Q: The target is a helix-turn-helix domain-containing protein from Bradyrhizobium, and the binder is an antibody Fv.

Target: MDQQKLDRAIGRRLKTLRTQAGMTLNELAGRSGVSRAMIGRVERAQSSATAALLNKLCAALDVTLSDVVALAEKPPERLVRLGG

Starting design: VH: EVQLQESGPSLVKPSQTLSLTCSVTGDSVSEGIWSWIRKFPGNKLEYMGYIYLSGSTLYHPSLKSRISITRDTSKNQYYLQLNSVTTEDTATYYCASGFGIVWGAGTTVTVSS VL: DIVLTQSPATLSVTPGDSVSLSCRASQSISSWLHWYQQKSHESPRLLIKYATTLESGIPSRFSGSGSGTDFTLSINSVETEDFGMYFCQQVNNRLKTFGGGTKLEIK

Structure prediction before any mutation:
């Protein structure tokens, strides 16, 4: 797994979830207990998020850690992506 | 920016399956959370369920045996399937981003013989 | 399930009146509550998010207050376009729930 690719995916997913929840970075920081600066760095993939940090963000966003870190691109042996 | 539009039949017979499509623009259905909500005659709103970015779903307990929410990321659409409908399923159906921040226009479905 | 009880069910007012709409939760939901307006033949419109934050583009005559179990939507000087249904929604629990609504109608 390319860590940089995973970090970009997590950052994108967290930003989408935050904006869908109608939260600013400051509001997510207040609700999660993670600093605004750290959330910003994680969203921009400038820092790798620890499991502990992700759990705090996920709790505030009402999602599970596995929802955010899942390999959405089809695990080879168990999942077939259907078109159309 | 983000826009959602419901489509599907306006009339469904009892015992049939209701199938609705939500077409999304301005954001990707593979990112985030996408919901179905319905409004009954009498103005009661019910959160039917949602699909997470991972593909996992959460459904209202009263619907869990009859509901399926799925998506097609290549078309940027997600879907509601509600099996074995009765007249009590007559409602206006909305798709929504996240937990209800941006809503579609809604589509009214009548379940009647 | 978290039950949200909105009161009154109907509120009849004259344009220019100031009003308060109540939403009471069956257990604490902290500040995890949204307020929506729905006019006839329209989809719901978000007014207030997280109990007190005014959504962009919503007139400042709308405000929200409360935390825990008791929440209030206030409209200072009701305008004719404000008549319609108002709903609260809790987003504290994984299963989101709505209040039964308050109808704001012209007296």
């Amino acid at each position: 797994m390319d860590q940089q690719k995973l970090d970009r995916a997590i950052g994108r997913r967290l930003k989408t979830l935050r904006t869908q929840a109608g939260m600013t970075l400051n509001e997510l920081a207040g609700r999660s207990g993670v600093s605004r600066a750290m959330i910003g760095r994680v969203e921009r993939a400038q820092s790798s998020a620890t499991a502990a940090l992700l759990n705090k963000l996920c709790a505030a966003l009402d999602v599970t850690l596995s929802d955010v870190v899942a390999l959405a691109e089809k695990p080879p042996e168990r999942l077939v992506r259907l078109g159309g | 920016e983000v826009q959602l539009q419901e489509s599907g039949p306006s009339l469904v017979k009892p015992s049939q399956t209701l199938s609705l499509t939500c077409s999304v623009t301005g954001d990707s259905v593979s990112e985030g959370i996408w919901s179905w909500i319905r409004k009954f005659p009498g103005n009661k709103l019910e959160y039917m369920g949602y699909i997470y970015l991972s593909g996992s779903t959460l459904y209202h307990p009263s619907l869990k045996s009859r509901i399926s929410i799925t998506r097609d990321t290549s078309k940027n659409q997600y879907y509601l399937q509600l099996n074995s409908v009765t007249t009590e399923d007559t409602a206006t159906y909305y798709c929504a981003s996240g937990f209800g921040i941006v809503w579609g226009a809604g589509t009214t479905v009548t379940v009647s013989s | 399930d978290i039950v949200l009880t909105q009161s009154p069910a109907t509120l009849s007012v004259t344009p220019g009146d100031s009003v308060s709409l109540s939403c009471r939760a069956s257990q604490s939901i902290s500040s995890w509550l949204h307020w929506y307006q729905q006019k006839s033949h329209e989809s719901p419109r978000l007014l207030i998010k997280y109990a007190t934050t005014l959504e962009s583009g919503i007139p400042s005559r709308f405000s929200g207050s409360g935390s825990g179990t008791d929440f209030t939507l206030s409209i200072n000087s009701v305008e004719t376009e404000d008549f319609g249904m108002y709903f609260c929604q809790q987003v504290n629990n994984r299963l989101k729930t709505f209040g039964g609504g308050t109808k704001l109608e012209i007296k």

How does this design sit on the target?

A: The structures are computed, so every binding effect drawn from them is a prediction, not a measurement. Numbering runs sequentially along each chain.

Heavy Ile33, Tyr52 and Leu53 cover a patch around target Leu17, Val63 and Asp67, while heavy Phe99 and Ile101 rest on target Asp62 and Ala21. Light Trp32 and Tyr50 lie against target Met23 and Arg31. Salt bridges join heavy Glu31 to target Arg12 and light Lys96 to target Asp62.

Q: In CDR-H1, heavy Ile33 packs against target Leu17 and Val63, and its backbone hydrogen-bonds to Gln20. Does I33L weaken or strengthen the association?

A: It weakens the predicted association, so the starting design remains the current lead. Leucine keeps the backbone bond but loses both packing contacts, suggesting that its different branching fits this pose less well.

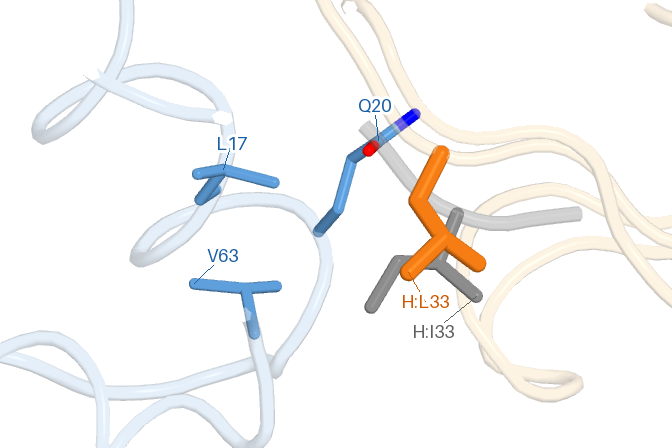
Heavy I33L near target Leu17, Gln20 and Val63, with the old side chain gray, the new one orange and target residues blue. The close-ups each come from a single predicted structure, whose polar contacts are dashed; the text goes by what most predictions agree on, which may be fewer bonds.

Q: Light Tyr50, in CDR-L2, lies against target Met23 and Arg31 and hydrogen-bonds to the Ala21 backbone. Does Y50N lose or gain affinity relative to the current lead?

A: It loses a great deal of predicted affinity. Asparagine bonds to target Glu27 and the Gly22 backbone, but these polar contacts probably cannot replace a broad ring covering Met23 and Arg31.

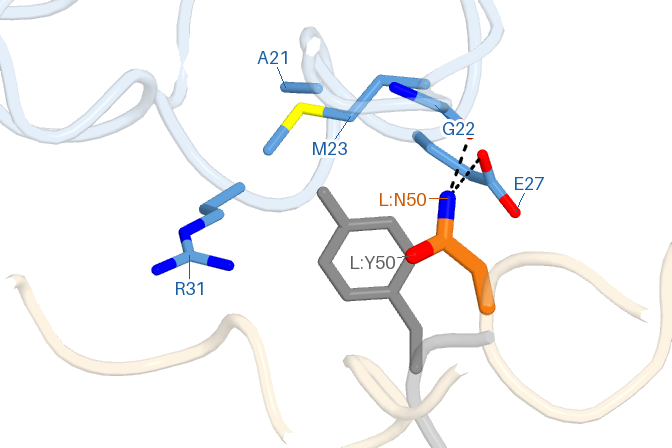
Light Y50N with target Ala21, Gly22, Met23, Glu27 and Arg31.

Q: Heavy Ser97, in CDR-H3, only grazes target Gln20. In the model, does S97L tighten or loosen the complex?

A: It loosens the modelled complex greatly. No reliable pose emerges, so crowding by the larger leucine is only a guess.

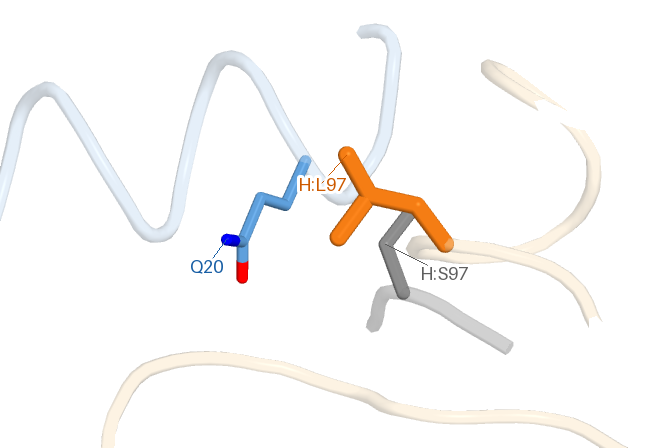
Heavy S97L beside target Gln20.

Q: Light Arg94, in CDR-L3, sits just within reach of target Asp62 and Thr64. Is the association weaker or stronger with R94Y?

A: Much weaker, by prediction, and the variant cannot be placed with confidence. Removing a positive charge near the acidic Asp62 may contribute.

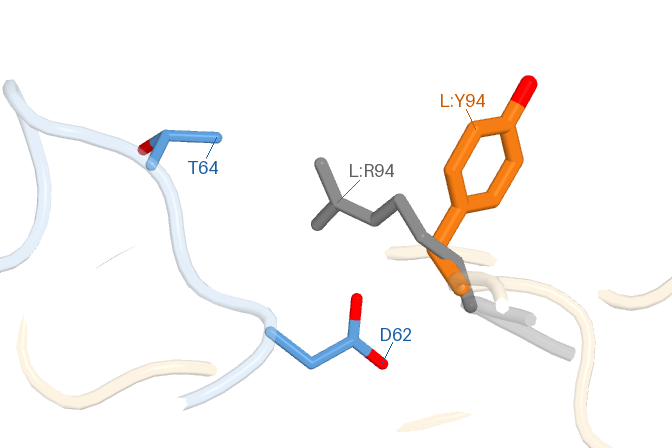
Light R94Y with target Asp62 and Thr64.

Q: Heavy Glu31, in CDR-H1, rests on target Arg12 and Thr16 and forms a salt bridge with that arginine. Does E31L cost or add affinity?

A: Neither: predicted affinity is about the same, and the substitution is not kept. Leucine packs against the same residues, so the salt bridge seems dispensable.

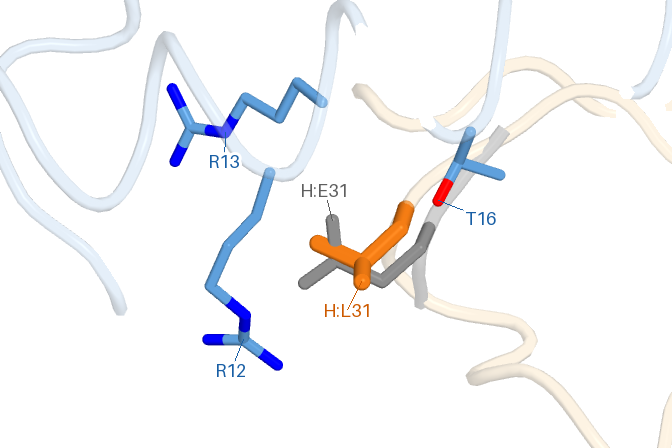
Heavy E31L with target Arg12, Arg13 and Thr16.

Q: Light Thr53, in CDR-L2, has only faint contact with target Glu27. Does T53R tighten or loosen the complex?

A: It tightens the modelled complex and becomes the current lead. Arginine forms a salt bridge with Glu27 and hydrogen-bonds to the target's Gly22 backbone, so its length and charge probably both help. The backbones of light Val91 and Asn92 also gain bonds to target Arg31, although heavy Glu31 and light Trp32 lose some packing.

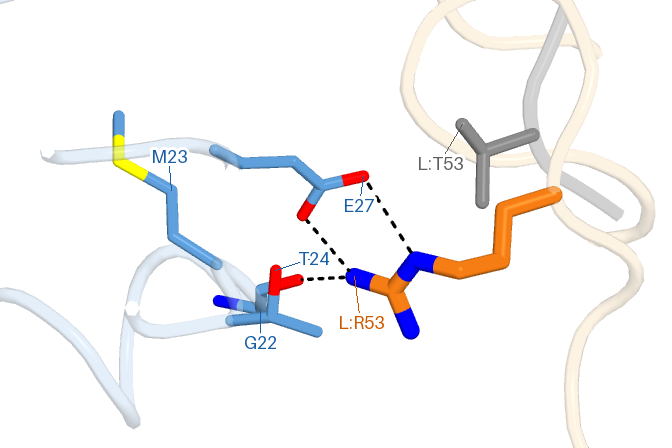
Light T53R with target Gly22, Met23, Thr24 and Glu27.

Q: In this lead, light Arg94 still just brushes target Asp62. Does R94H weaken or strengthen the association?

A: It is predicted to weaken it, even though histidine packs against Asp62 and hydrogen-bonds to it. Histidine is mostly neutral, so, as with tyrosine, the missing charge may matter more than close contact.

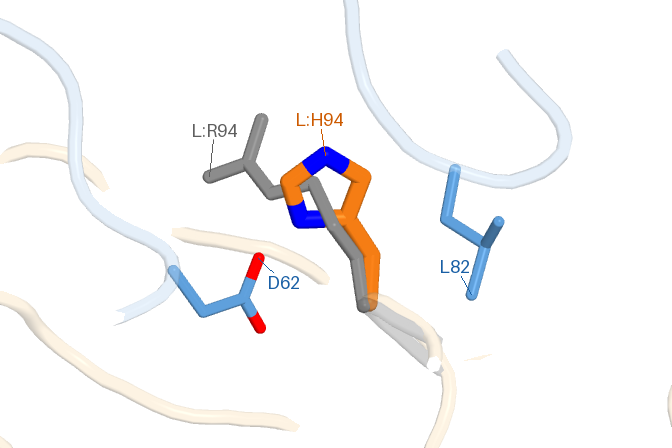
Light R94H with target Asp62 and Leu82, the old binder laid onto the new pose.

Q: Heavy Trp34, in CDR-H1, hardly reaches target Gln20. Does W34N lose or gain affinity?

A: Neither, in the predictions, and the lead stays. Asparagine is just as marginal to Gln20, which suggests that this side chain contributes little to the interface.

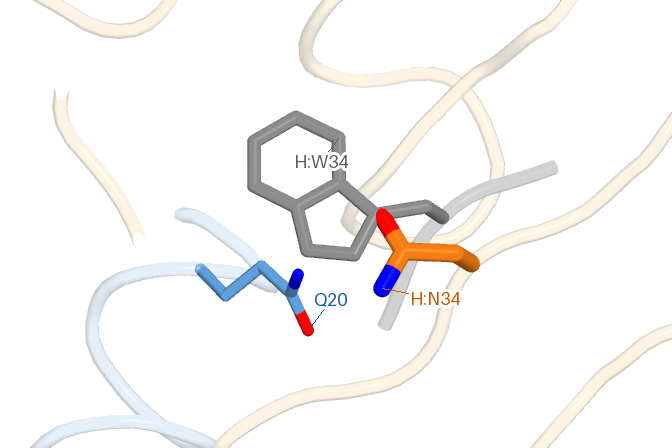
Heavy W34N beside target Gln20.

Q: Heavy Ser56, in CDR-H2, hydrogen-bonds to target Asp67. Is the complex tighter or looser with S56G?

A: Tighter in the model, so S56G joins light T53R in the current lead. Glycine makes no consistent target contact, and the pose shifts. The contacts do not explain the gain, though a more flexible loop might let the binder settle differently.

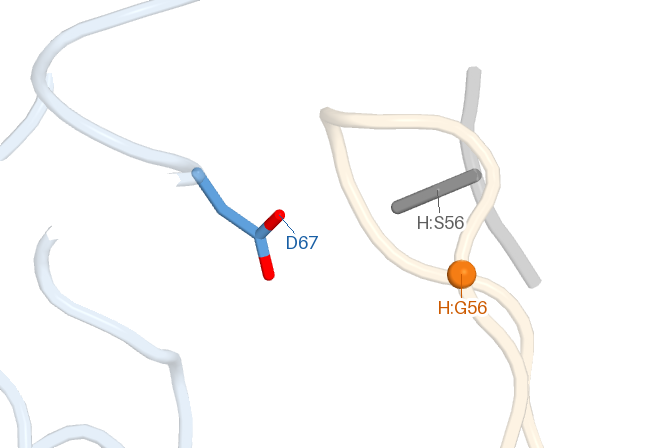
Heavy S56G beside target Asp67.

Q: Heavy Gly32, in CDR-H1, skims target Thr16, Leu17 and Gln20. Does G32A weaken or strengthen the association?

A: It weakens the computed association sharply. Alanine still skims Thr16 and Gln20, and contacts even appear elsewhere, leaving the loss unexplained. The loop may need a backbone shape that glycine adopts more easily.

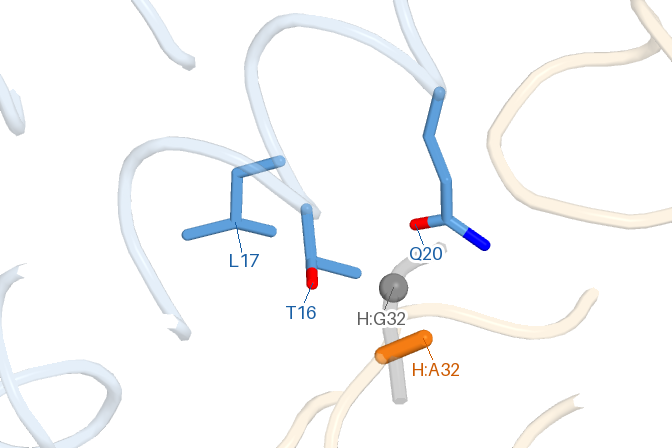
Heavy G32A with target Thr16, Leu17 and Gln20.

Q: Heavy Ile33 now rests on target Leu17 and keeps its backbone bond to Gln20. Does I33P lose or gain affinity against the current lead?

A: Expected affinity hardly moves, so isoleucine stays. Proline, which has no backbone NH, loses the bond and only grazes both residues. The pose shifts, with heavy Asp27 bonding to target Gln20 and heavy Phe99 meeting target Ala21 and Met23, which may compensate.

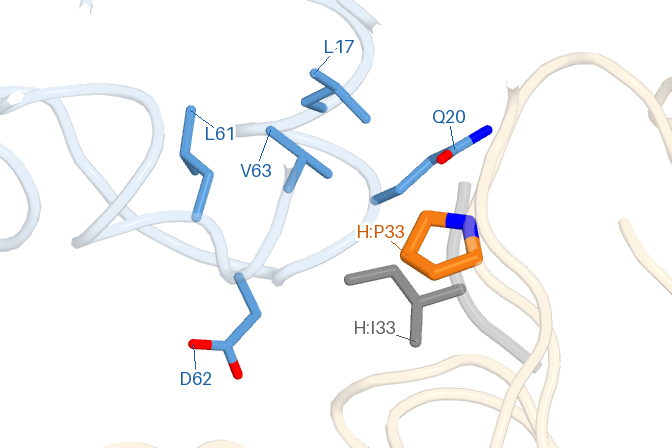
Heavy I33P with target Leu17, Gln20, Leu61, Asp62 and Val63.

Q: Light Trp32, in CDR-L1, lies against target Arg31. Does W32L tighten or loosen the complex?

A: It loosens the modelled complex a great deal. Leucine scarcely reaches Arg31. An aromatic face pairs well with arginine's flat, charged end, and that is probably what leucine lacks.

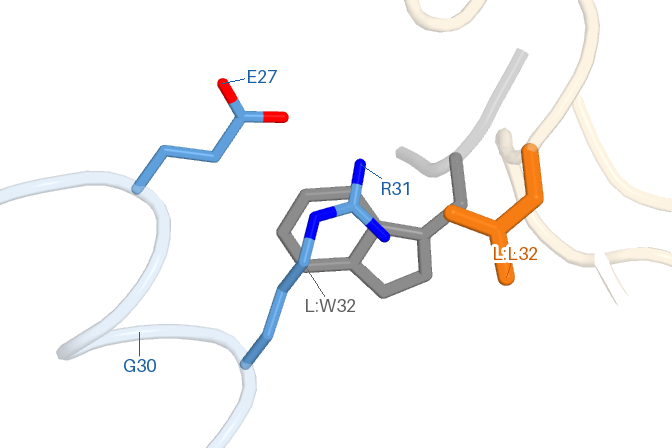
Light W32L with target Glu27, Gly30 and Arg31.

Q: Light Arg53 holds its salt bridge to target Glu27 and its bond to the Gly22 backbone. Does R53S weaken or strengthen the association?

A: A large weakening is predicted. Serine loses both interactions, and the pose shifts. Light Lys49, in the framework, takes up the Gly22 bond, but apparently cannot make up for an arginine that reaches both partners.

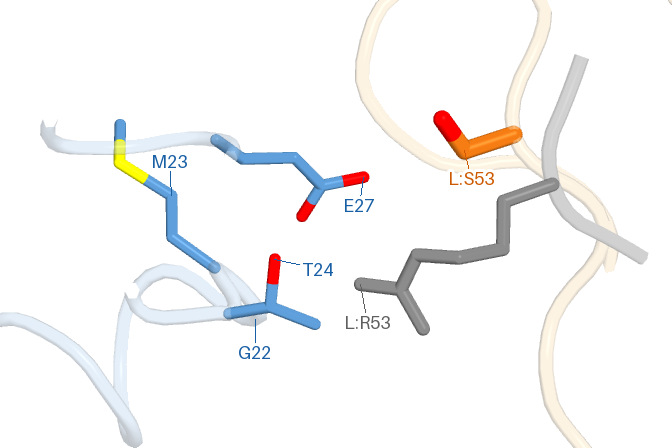
Light R53S with target Gly22, Met23, Thr24 and Glu27.

Q: Heavy Ile33 still touches target Leu17 and bonds to Gln20. Made in the current lead, does I33L lose or gain affinity?

A: It gains predicted affinity and is carried forward. Leucine keeps the Gln20 bond and packs against target Asp62 and Val63. Heavy Tyr50 gains a bond to the Asp62 backbone, and heavy Phe99 settles on target Ala21 and Met23. The same substitution fares worse in the starting design, so the pose reached with light T53R and heavy S56G probably gives leucine a better fit.

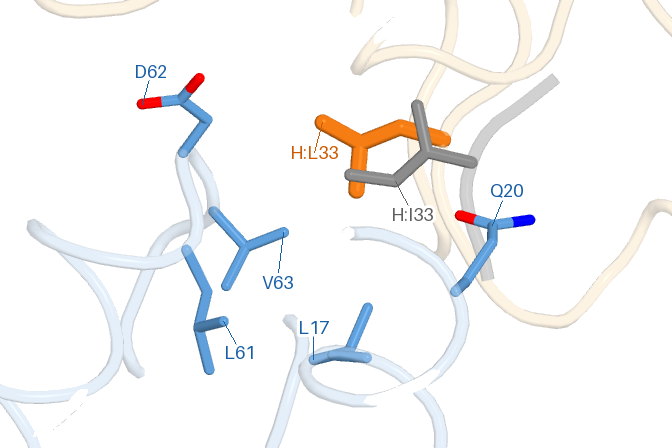
Heavy I33L with target Leu17, Gln20, Leu61, Asp62 and Val63.

Q: Light Arg53 now touches target Thr24 as well as Gly22 and Glu27. Does restoring threonine with R53T tighten or loosen the complex?

A: The modelled complex is far looser. Threonine hydrogen-bonds to Glu27 but cannot form a salt bridge. The pose shifts, and heavy Leu33 and Tyr50 lose their contacts with target Asp62, suggesting that the arginine helps position both chains.

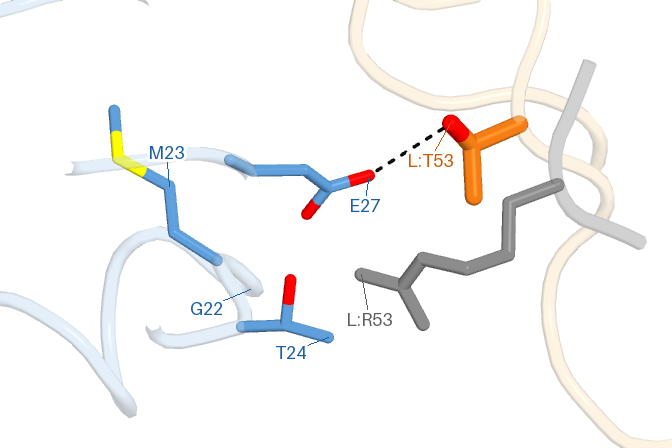
Light R53T with target Gly22, Met23, Thr24 and Glu27.

Q: Heavy Gly32 lightly brushes target Leu17 and Gln20. Is the association weaker or stronger with G32Y?

A: Weaker, by prediction, although tyrosine packs against both and bonds to the target backbone at Gln20 and Ala21. Those contacts may partly repay the cost of losing glycine, which would explain why the smaller alanine shows the larger drop.

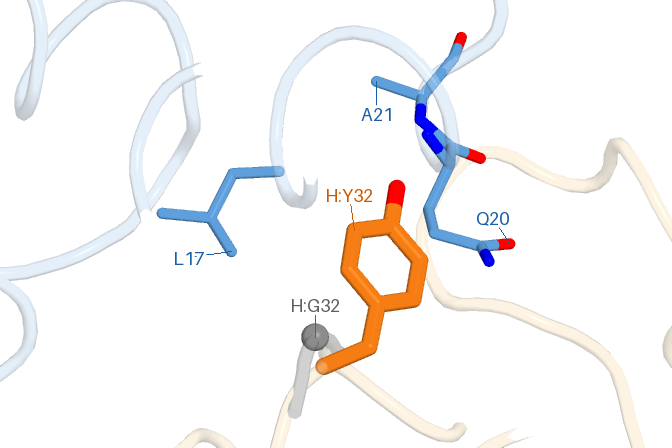
Heavy G32Y with target Leu17, Gln20 and Ala21.

Q: Heavy Leu53, in CDR-H2, nestles among target Arg13, Leu17 and Asp67. Does L53R lose or gain affinity?

A: Predicted affinity falls steeply, and no dependable pose is found. Arginine could in principle pair with Asp67, but a charge beside the nonpolar Leu17 and positive Arg13 is plausibly too costly.

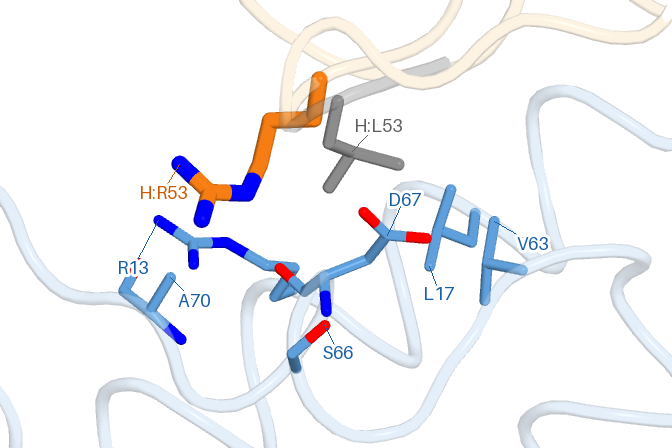
Heavy L53R laid onto the earlier design's pose, with target Arg13, Leu17, Val63 and Asp67.

Q: Heavy Ile101, in CDR-H3, rests on target Ala21 and Gly22. Does I101V tighten or loosen the complex?

A: Neither; the modelled complex is about as tight, and isoleucine stays. Valine keeps only the Ala21 contact, while heavy Glu31 gains a salt bridge to target Arg12. The lost packing may be minor, or offset by that bridge.

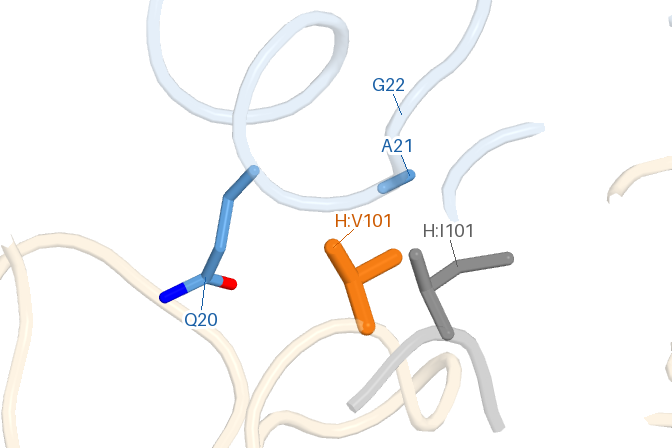
Heavy I101V with target Gln20, Ala21 and Gly22.

Q: Which design comes out best overall?

A: The one carrying light T53R, heavy S56G and heavy I33L. It is predicted to bind far better than the start, and its interface is modelled with confidence.

Final design: VH: EVQLQESGPSLVKPSQTLSLTCSVTGDSVSEGLWSWIRKFPGNKLEYMGYIYLSGGTLYHPSLKSRISITRDTSKNQYYLQLNSVTTEDTATYYCASGFGIVWGAGTTVTVSS VL: DIVLTQSPATLSVTPGDSVSLSCRASQSISSWLHWYQQKSHESPRLLIKYATRLESGIPSRFSGSGSGTDFTLSINSVETEDFGMYFCQQVNNRLKTFGGGTKLEIK

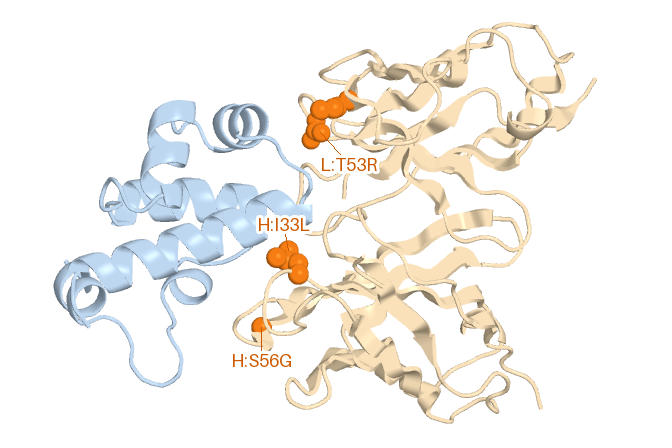
The whole final complex, with the target pale blue, the binder pale orange and side chains that differ from the start as orange spheres.

Q: What does this target want from a binder?

A: On the light chain, the predictions favor positive side chains facing the target's acids: Arg53 at Glu27, and Arg94 and Lys96 at Asp62. They also favor the aromatic light Trp32 and Tyr50 over the target surface formed by Met23, Glu27, Gly30 and Arg31.

On the heavy chain, they favor nonpolar packing, with Leu53 against the target's helical Arg13 and Leu17 and, once the other two substitutions are present, Leu33 against its Asp62 and Val63 loop. Heavy Phe99 and Ile101 cover the area around target Ala21, and heavy Tyr52 and Ser54 meet target Asp67. Glycine is preferred at heavy 32 and 56, while heavy 31, 34 and 101 tolerate the substitutions tried.

The predictions argue against leucine's bulk at heavy 97, a positive charge at heavy 53, losing the rings at light 32 and 50, and giving up either arginine at light 53 or 94, even for a residue that offers a new hydrogen bond.